Biochemist: The target is a DUF2867 domain-containing protein from Mycolicibacterium agri, possibly one domain of it: MVLVQRRPVVTTEEWDYADAFAVSIDETDTRSAKEVVLAGAAGVPWWMQLAVGLTHRFVLWLDLSNRSDPQHVLGWDVIAADHDRIQLRAAGPLVDGMLVGRRIPPSTAVLETFVAYRRPVLARMVWTAVAPVHRIVVPQLLRRAATSRADSKTPASLGNEITGGAS

The starting minibinder is: PSEDLEEFAEFAEDILEELEEFAEAADPNDPEEQGLVAFQPPFVLLFLSIQYKIILSDTARKAQ

The predicted pose of the binder on its target:
């Protein structure tokens, strides 16, 4: 229903991998970029949330935080945040990863992914094996974020429906 | 209902399509890319199998 589009990435930095996905959001939606990312992450199915977490920890070997505070999102370090942008960083022995969530007025949300290989052969193998999963998960996250605005409509995702009235 | 399994099936199909696209786009003269083409399917199938078993285990637990 909600269409997510892959877009070209323009950056001045050298990354070994980059992609970007965009979704239309309601023009009346006032959520910050951080709130949009969190809503999407919570809106995907539980088994997908688990798969992502396990992949980050055990396949990508990212050094993730267990803390639940404003300086960490889904275990990633918040490097920069304002209303229209959230920049997340996580690294480990194989890769250095960056996620950038953006709100582009009037009605677009974008999630950009950047990866640098710290082990040129091994990290490329591992990331390339994960990338198909990544390229399906991110659009799902964005679709759920776009449909989950609670103050303007009934929650659409299965896990988010407080839906005595919607069932 | 098996809403998780239906949603998982769509997820799995989408991932398998991504594998085919990678294999079609890979440079046949680049040994590293050809190694990746060979490595991806076993990894993805193992990943999907683990996810499937996790979903089944949750379904069985709730049915007890």
């Amino acid at each position: 229903m909600v269409l997510v589009q892959r877009r070209p990435v323009v950056t001045t930095e050298e990354w070994d991998y980059a992609d970007a996905f965009a979704v239309s959001i309601d023009e009346t939606d006032t959520r910050s970029a951080k709130e949009v990312v969190l809503a999407g992450a919570a809106g995907v199915p539980w088994w997908m949330q688990l798969a992502v977490g396990l992949t980050h920890r055990f396949v990508l070997w990212l050094d993730l935080s267990n803390r639940s505070d404003p300086q960490h999102v889904l275990g990633w370090d918040v490097i920069a945040a304002d209303h229209d942008r959230i920049q997340l960083r996580a690294a480990g022995p194989l890769v250095d990863g960056m996620l950038v969530g953006r709100r582009i007025p009037p009605s677009t949300a974008v999630l950009e992914t950047f990866v640098a290989y710290r082990r040129p052969v091994l990290a490329r193998m591992v990331w390339t094996a994960v990338a198909p999963v990544h390229r399906i998960v991110v659009p799902q996250l964005l679709r759920r974020a776009a449909t989950s605005r609670a103050d303007s409509k009934t929650p659409a995702s299965l896990g988010n429906e407080i839906t005595g009235g919607a069932s | 209902p098996s809403e998780d399994l239906e949603e998982f099936a769509e997820f799995a199909e989408d991932i398998l399509e991504e594998l085919e696209e990678f294999a079609e786009a890979a440079d046949p003269n680049d040994p590293e890319e050809q190694g990746l083409v060979a490595f991806q399917p076993p990894f993805v199938l193992l990943f999907l199998s683990i996810q499937y078993k996790i979903i089944l285990s949750d379904t069985a637990r709730k049915a007890q």

Structural biologist: All structures and binding effects here are computed, not measured.

Biochemist: What do the binder swaps N29D and I50T do?

Structural biologist: Neither N29, in a loop, nor I50, in helix 2, keeps contact with the target. Predicted binding is essentially unchanged. The replacements also stay clear, so the starting design remains the template.

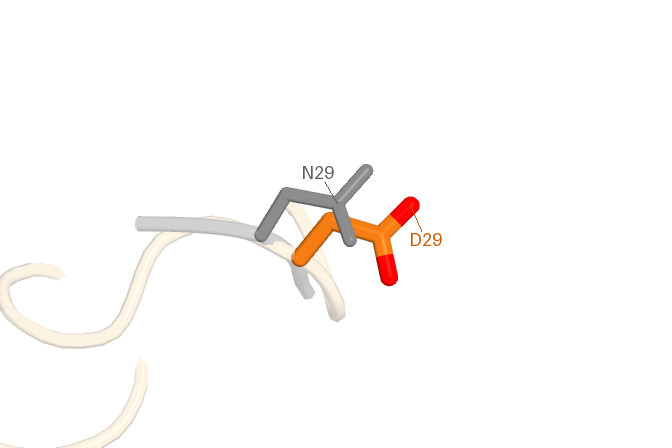
N29D, with no target residue near enough to draw; close-ups show old side chains in gray, new ones in orange and target residues in blue. Throughout, dashed lines are the polar contacts of just the one model drawn; the text goes by what most predictions agree on, which may be fewer bonds.

Biochemist: And I55R, in helix 2?

Structural biologist: I55 rests against target W47. This variant underperforms badly in silico. No reliable bound arrangement emerges, perhaps because a long, charged arginine cannot replace a compact hydrophobic contact with the tryptophan.

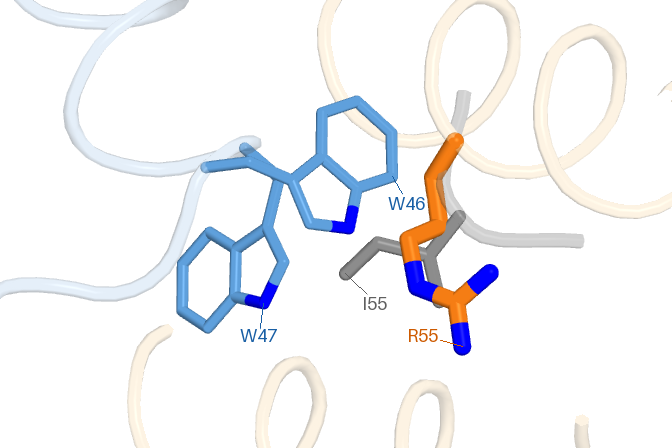
I55R beside target W46 and W47.

Biochemist: What about L56Q, next door?

Structural biologist: L56 has no lasting target contact. The swap is expected to leave affinity about the same. Glutamine makes none either, which probably explains the tolerance.

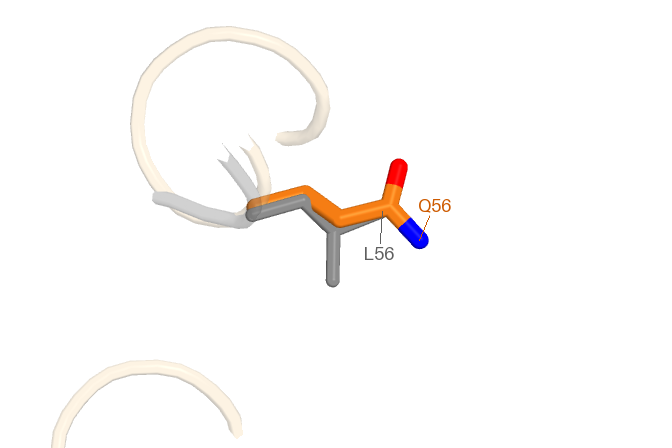
L56Q, with no target residue within drawing range.

Biochemist: How do Q51L and S57A fare together?

Structural biologist: In helix 2, Q51 lies against target A51, while S57 is off the interface. The pair is predicted to improve binding and enters the template. L51 still meets target A51, and A57 stays clear. Leucine may suit that nonpolar spot better, and alanine may steady the helix, but their contributions cannot be separated.

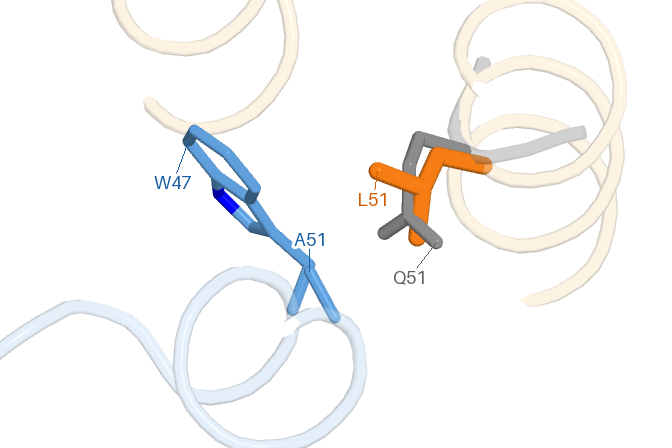
Q51L with target W47 and A51.

Biochemist: What happens with D4E and F47M?

Structural biologist: D4, in helix 1, hydrogen-bonds to target W46 and leans on W47. Binder F47, in helix 2, contacts target A51 and V133. Predicted binding is reduced, so both swaps are dropped. E4 keeps the hydrogen bond but loses target W47, and M47 retains only V133. Either loss of packing could be responsible.

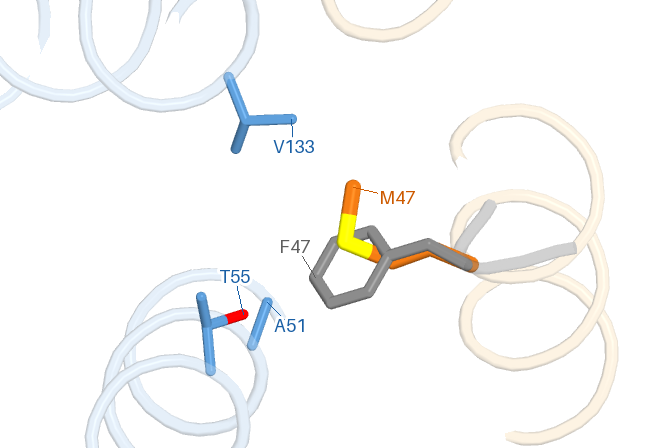
F47M among target A51, T55 and V133.

Biochemist: And D4Y, F11M and I55L combined?

Structural biologist: D4 and I55 both engage target W46 and W47, while F11, in helix 1, nestles among target W47, M48, I136 and V137. The combination is expected to reduce affinity sharply, and the binder has no dependable modelled position. Reshaping three side chains around target W47 may spoil the fit, though no single swap can be blamed.

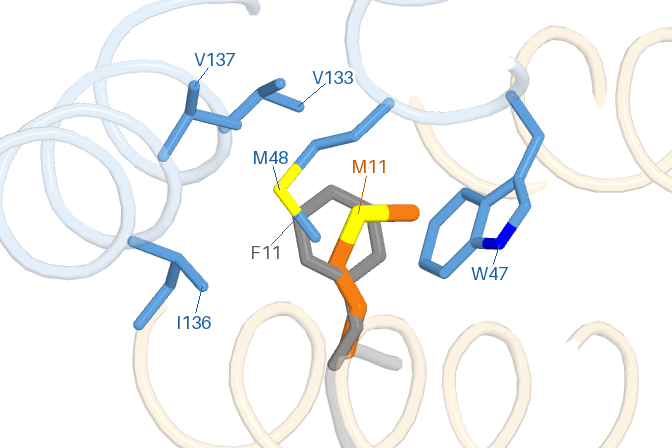
F11M amid target W47, M48, V133, I136 and V137.

Biochemist: What about exchanging side chains in helix 2, with L36F and F39L?

Structural biologist: L36 contacts target R124, M125 and T128, and F39 covers M125 and A129. The variant underperforms the template in silico. F36 keeps the same partners, but L39 loses its own, and binder F43 comes away from target V59 and V130. The exchange may loosen packing along this stretch.

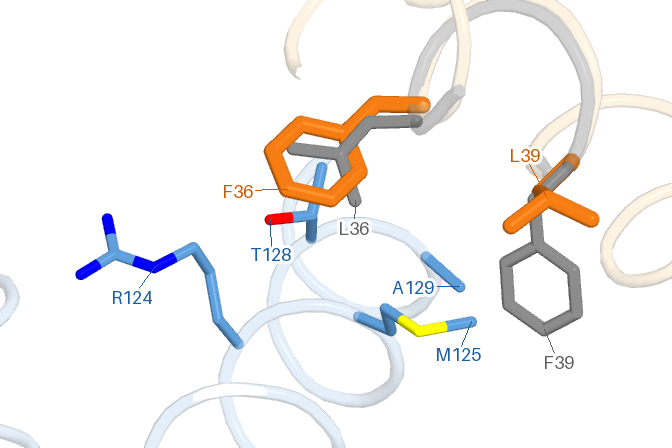
L36F and F39L facing target R124, M125, T128 and A129.

Biochemist: Does L56Q behave differently on the present template?

Structural biologist: L56 still has no partner on the target. Predicted binding again holds steady, with Q56 likewise outside the interface.

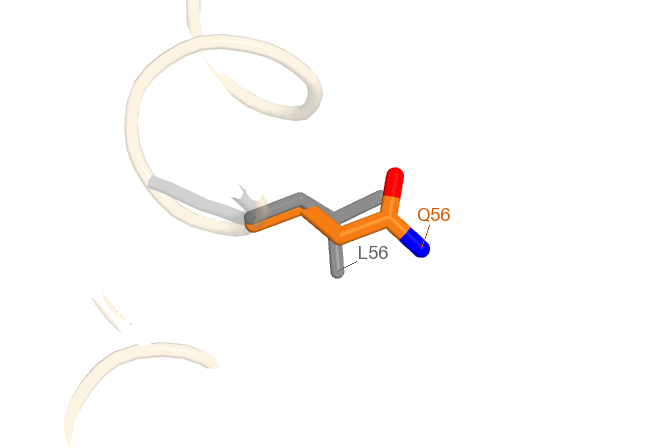
L56Q, with no target residue close enough to show.

Biochemist: And I50T alone?

Structural biologist: I50 makes no persistent target contact. The variant performs about as well as the template in silico. Threonine makes none either, so binding seems not to need a large hydrophobic group here.

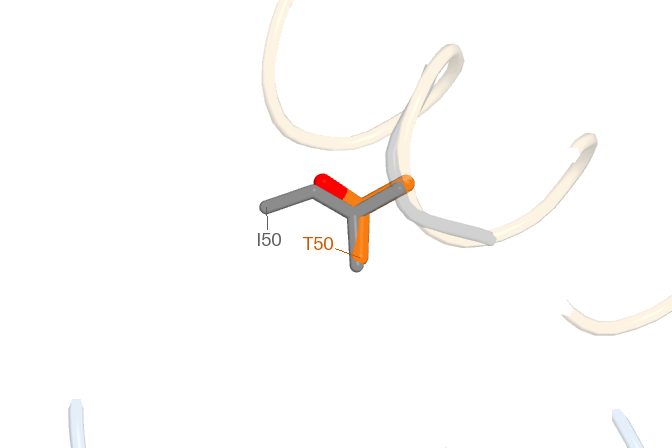
I50T, without any target residue near enough to appear.

Biochemist: What do A12V, D14E and E17D do in helix 1?

Structural biologist: Only D14 touches the target, at I136. Little change in affinity is expected, and the template stands. E14 preserves that contact and its charge, while V12 and D17 stay off the interface.

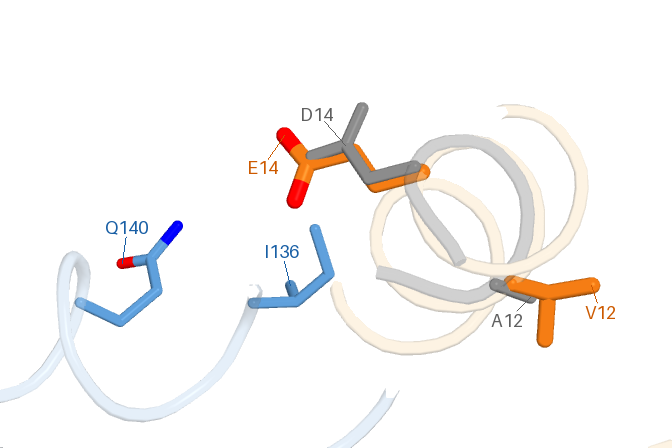
D14E and A12V, with target I136 and Q140.

Biochemist: How about F43A?

Structural biologist: F43, in helix 2, sits against target V59, A129 and V130. The variant outperforms the template in silico and replaces it. A43 only grazes target A129, and binder F39 loses that residue, but binder V44 now reaches it and L51 gains target W47. Removing the bulky ring probably lets the helix settle more favorably.

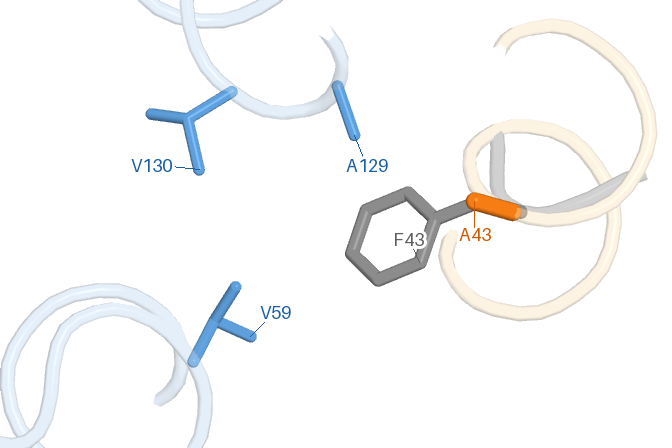
F43A opposite target V59, A129 and V130.

Biochemist: What comes of L51Q, K53S and T59P?

Structural biologist: L51 now contacts target W47 and A51, whereas its helix 2 neighbors K53 and T59 have no steady partners. Predicted binding is greatly reduced. Q51 keeps target A51 but loses W47, and S53 and P59 remain unengaged. The lost hydrophobic contact may matter, but proline could also disrupt the helix.

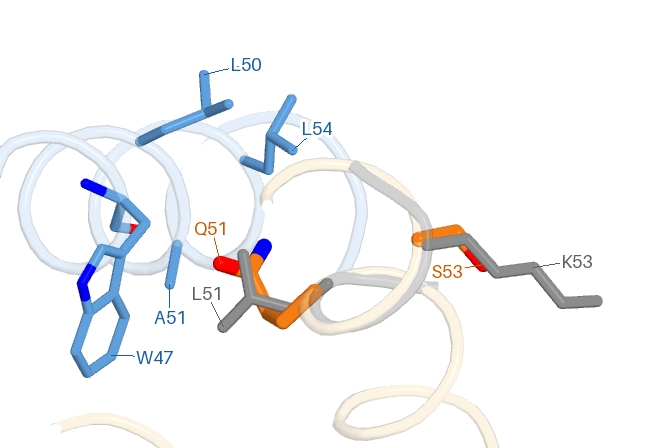
L51Q and K53S, with target W47, L50, A51 and L54.

Biochemist: And P41R, I54T and D58E, all in helix 2?

Structural biologist: P41 is off the interface, I54 contacts target W46 and L50, and D58 lies against W46. Together the swaps are expected to enhance affinity, and all three join the template. R41 makes no stable contact, T54 keeps only W46, and E58 stays on W46. These contacts don't explain the gain. Replacing proline may help the helix, but that swap isn't isolated.

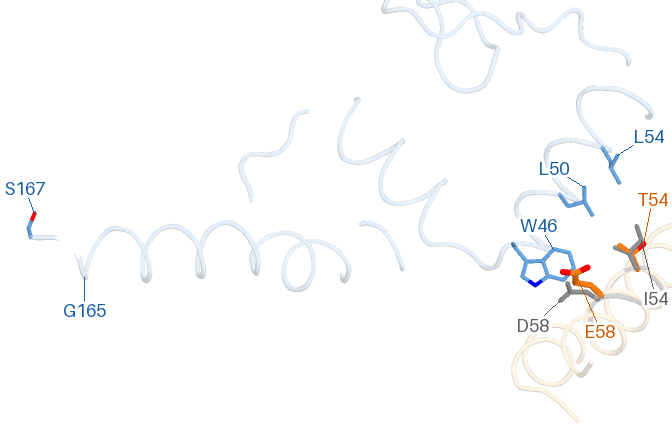
I54T and D58E near target W46, L50 and L54.

Biochemist: What does shortening an acid with E32D do?

Structural biologist: E32, in helix 2, lies along target R124 and forms a salt bridge with it. Predicted binding is about the same, so the template keeps E32. Aspartate loses both interactions, suggesting that this ion pair contributes little.

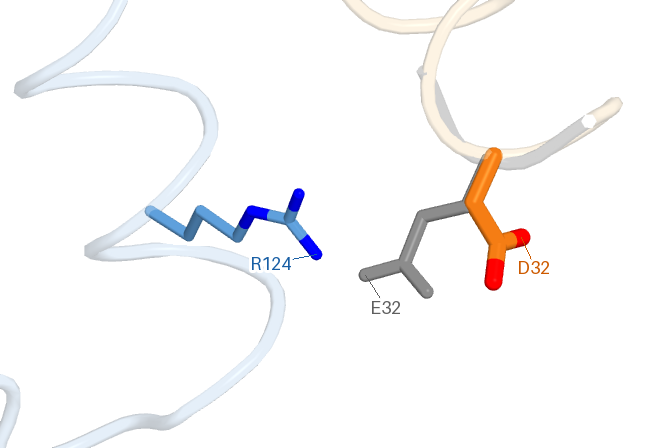
E32D with target R124.

Biochemist: How about E33Q, L36K and T54W?

Structural biologist: E33 brushes target R124, L36 contacts R124, M125 and T128, and T54 meets W46. The set is predicted to impair binding severely. Q33 loses its contact, and K36 keeps T128 but puts positive charge near R124. W54 trades W46 for target L50 and L54. Binder F22 also loses target T128, while binder Q40 gains P132. Charge repulsion and the tryptophan's bulk are both plausible causes.

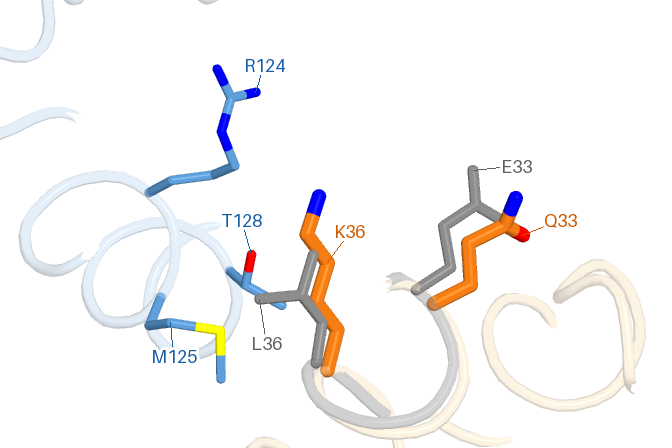
L36K and E33Q beside target R124, M125 and T128.

Biochemist: And E7D, in helix 1?

Structural biologist: E7 forms a salt bridge with target R144. No appreciable shift in affinity is predicted, and the swap isn't kept. D7 only skims target P45, W47 and R144, so this bridge also looks dispensable.

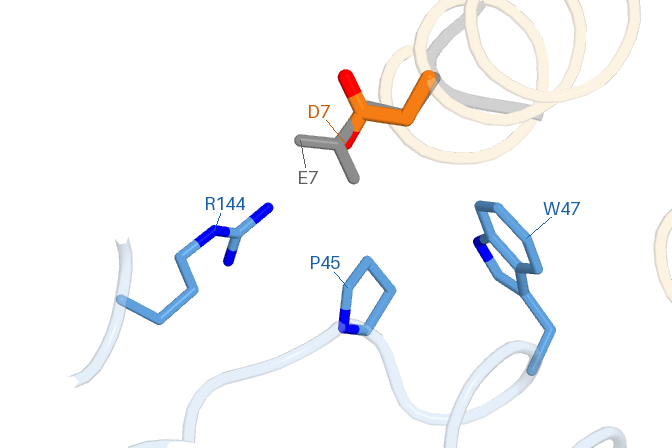
E7D near target P45, W47 and R144.

Biochemist: Which design comes out best overall?

Structural biologist: The one carrying P41R, F43A, Q51L, I54T, S57A and D58E. It far outperforms the start in silico, with a confidently modelled interface: PSEDLEEFAEFAEDILEELEEFAEAADPNDPEEQGLVAFQRPAVLLFLSILYKTILAETARKAQ

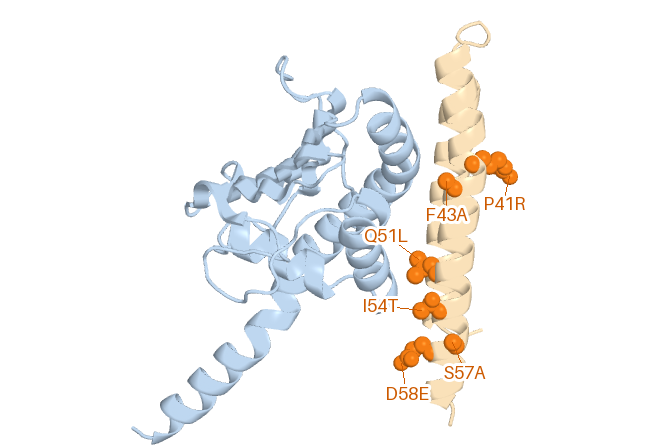
The final complex, with the target pale blue, the binder pale orange and side chains that differ from the start as orange spheres.

Biochemist: So what does this target want from a binder?

Structural biologist: The predictions favor hydrophobic coverage by both helices. Binder F8, F11, L51 and I55 surround target W47, while binder F11, I15 and F47 cover the patch containing target V133 and I136. Binder L36, F39 and V44 follow target M125, T128 and A129, where a small residue at binder position 43 is preferred to phenylalanine.

Polar side chains complete the interface. Binder D4, T54 and E58 meet target W46, Q40 hydrogen-bonds to the backbone of target T128, and E18 pairs with target R135. The salt bridges from binder E7 and E32 appear optional, each tested separately.

The clearest thing to avoid is arginine at binder position 55. Combined swaps also suggest caution with positive charge near target R124, a polar residue at binder position 51, tryptophan at 54, proline in helix 2, and replacing the rings at 11, 39 and 47.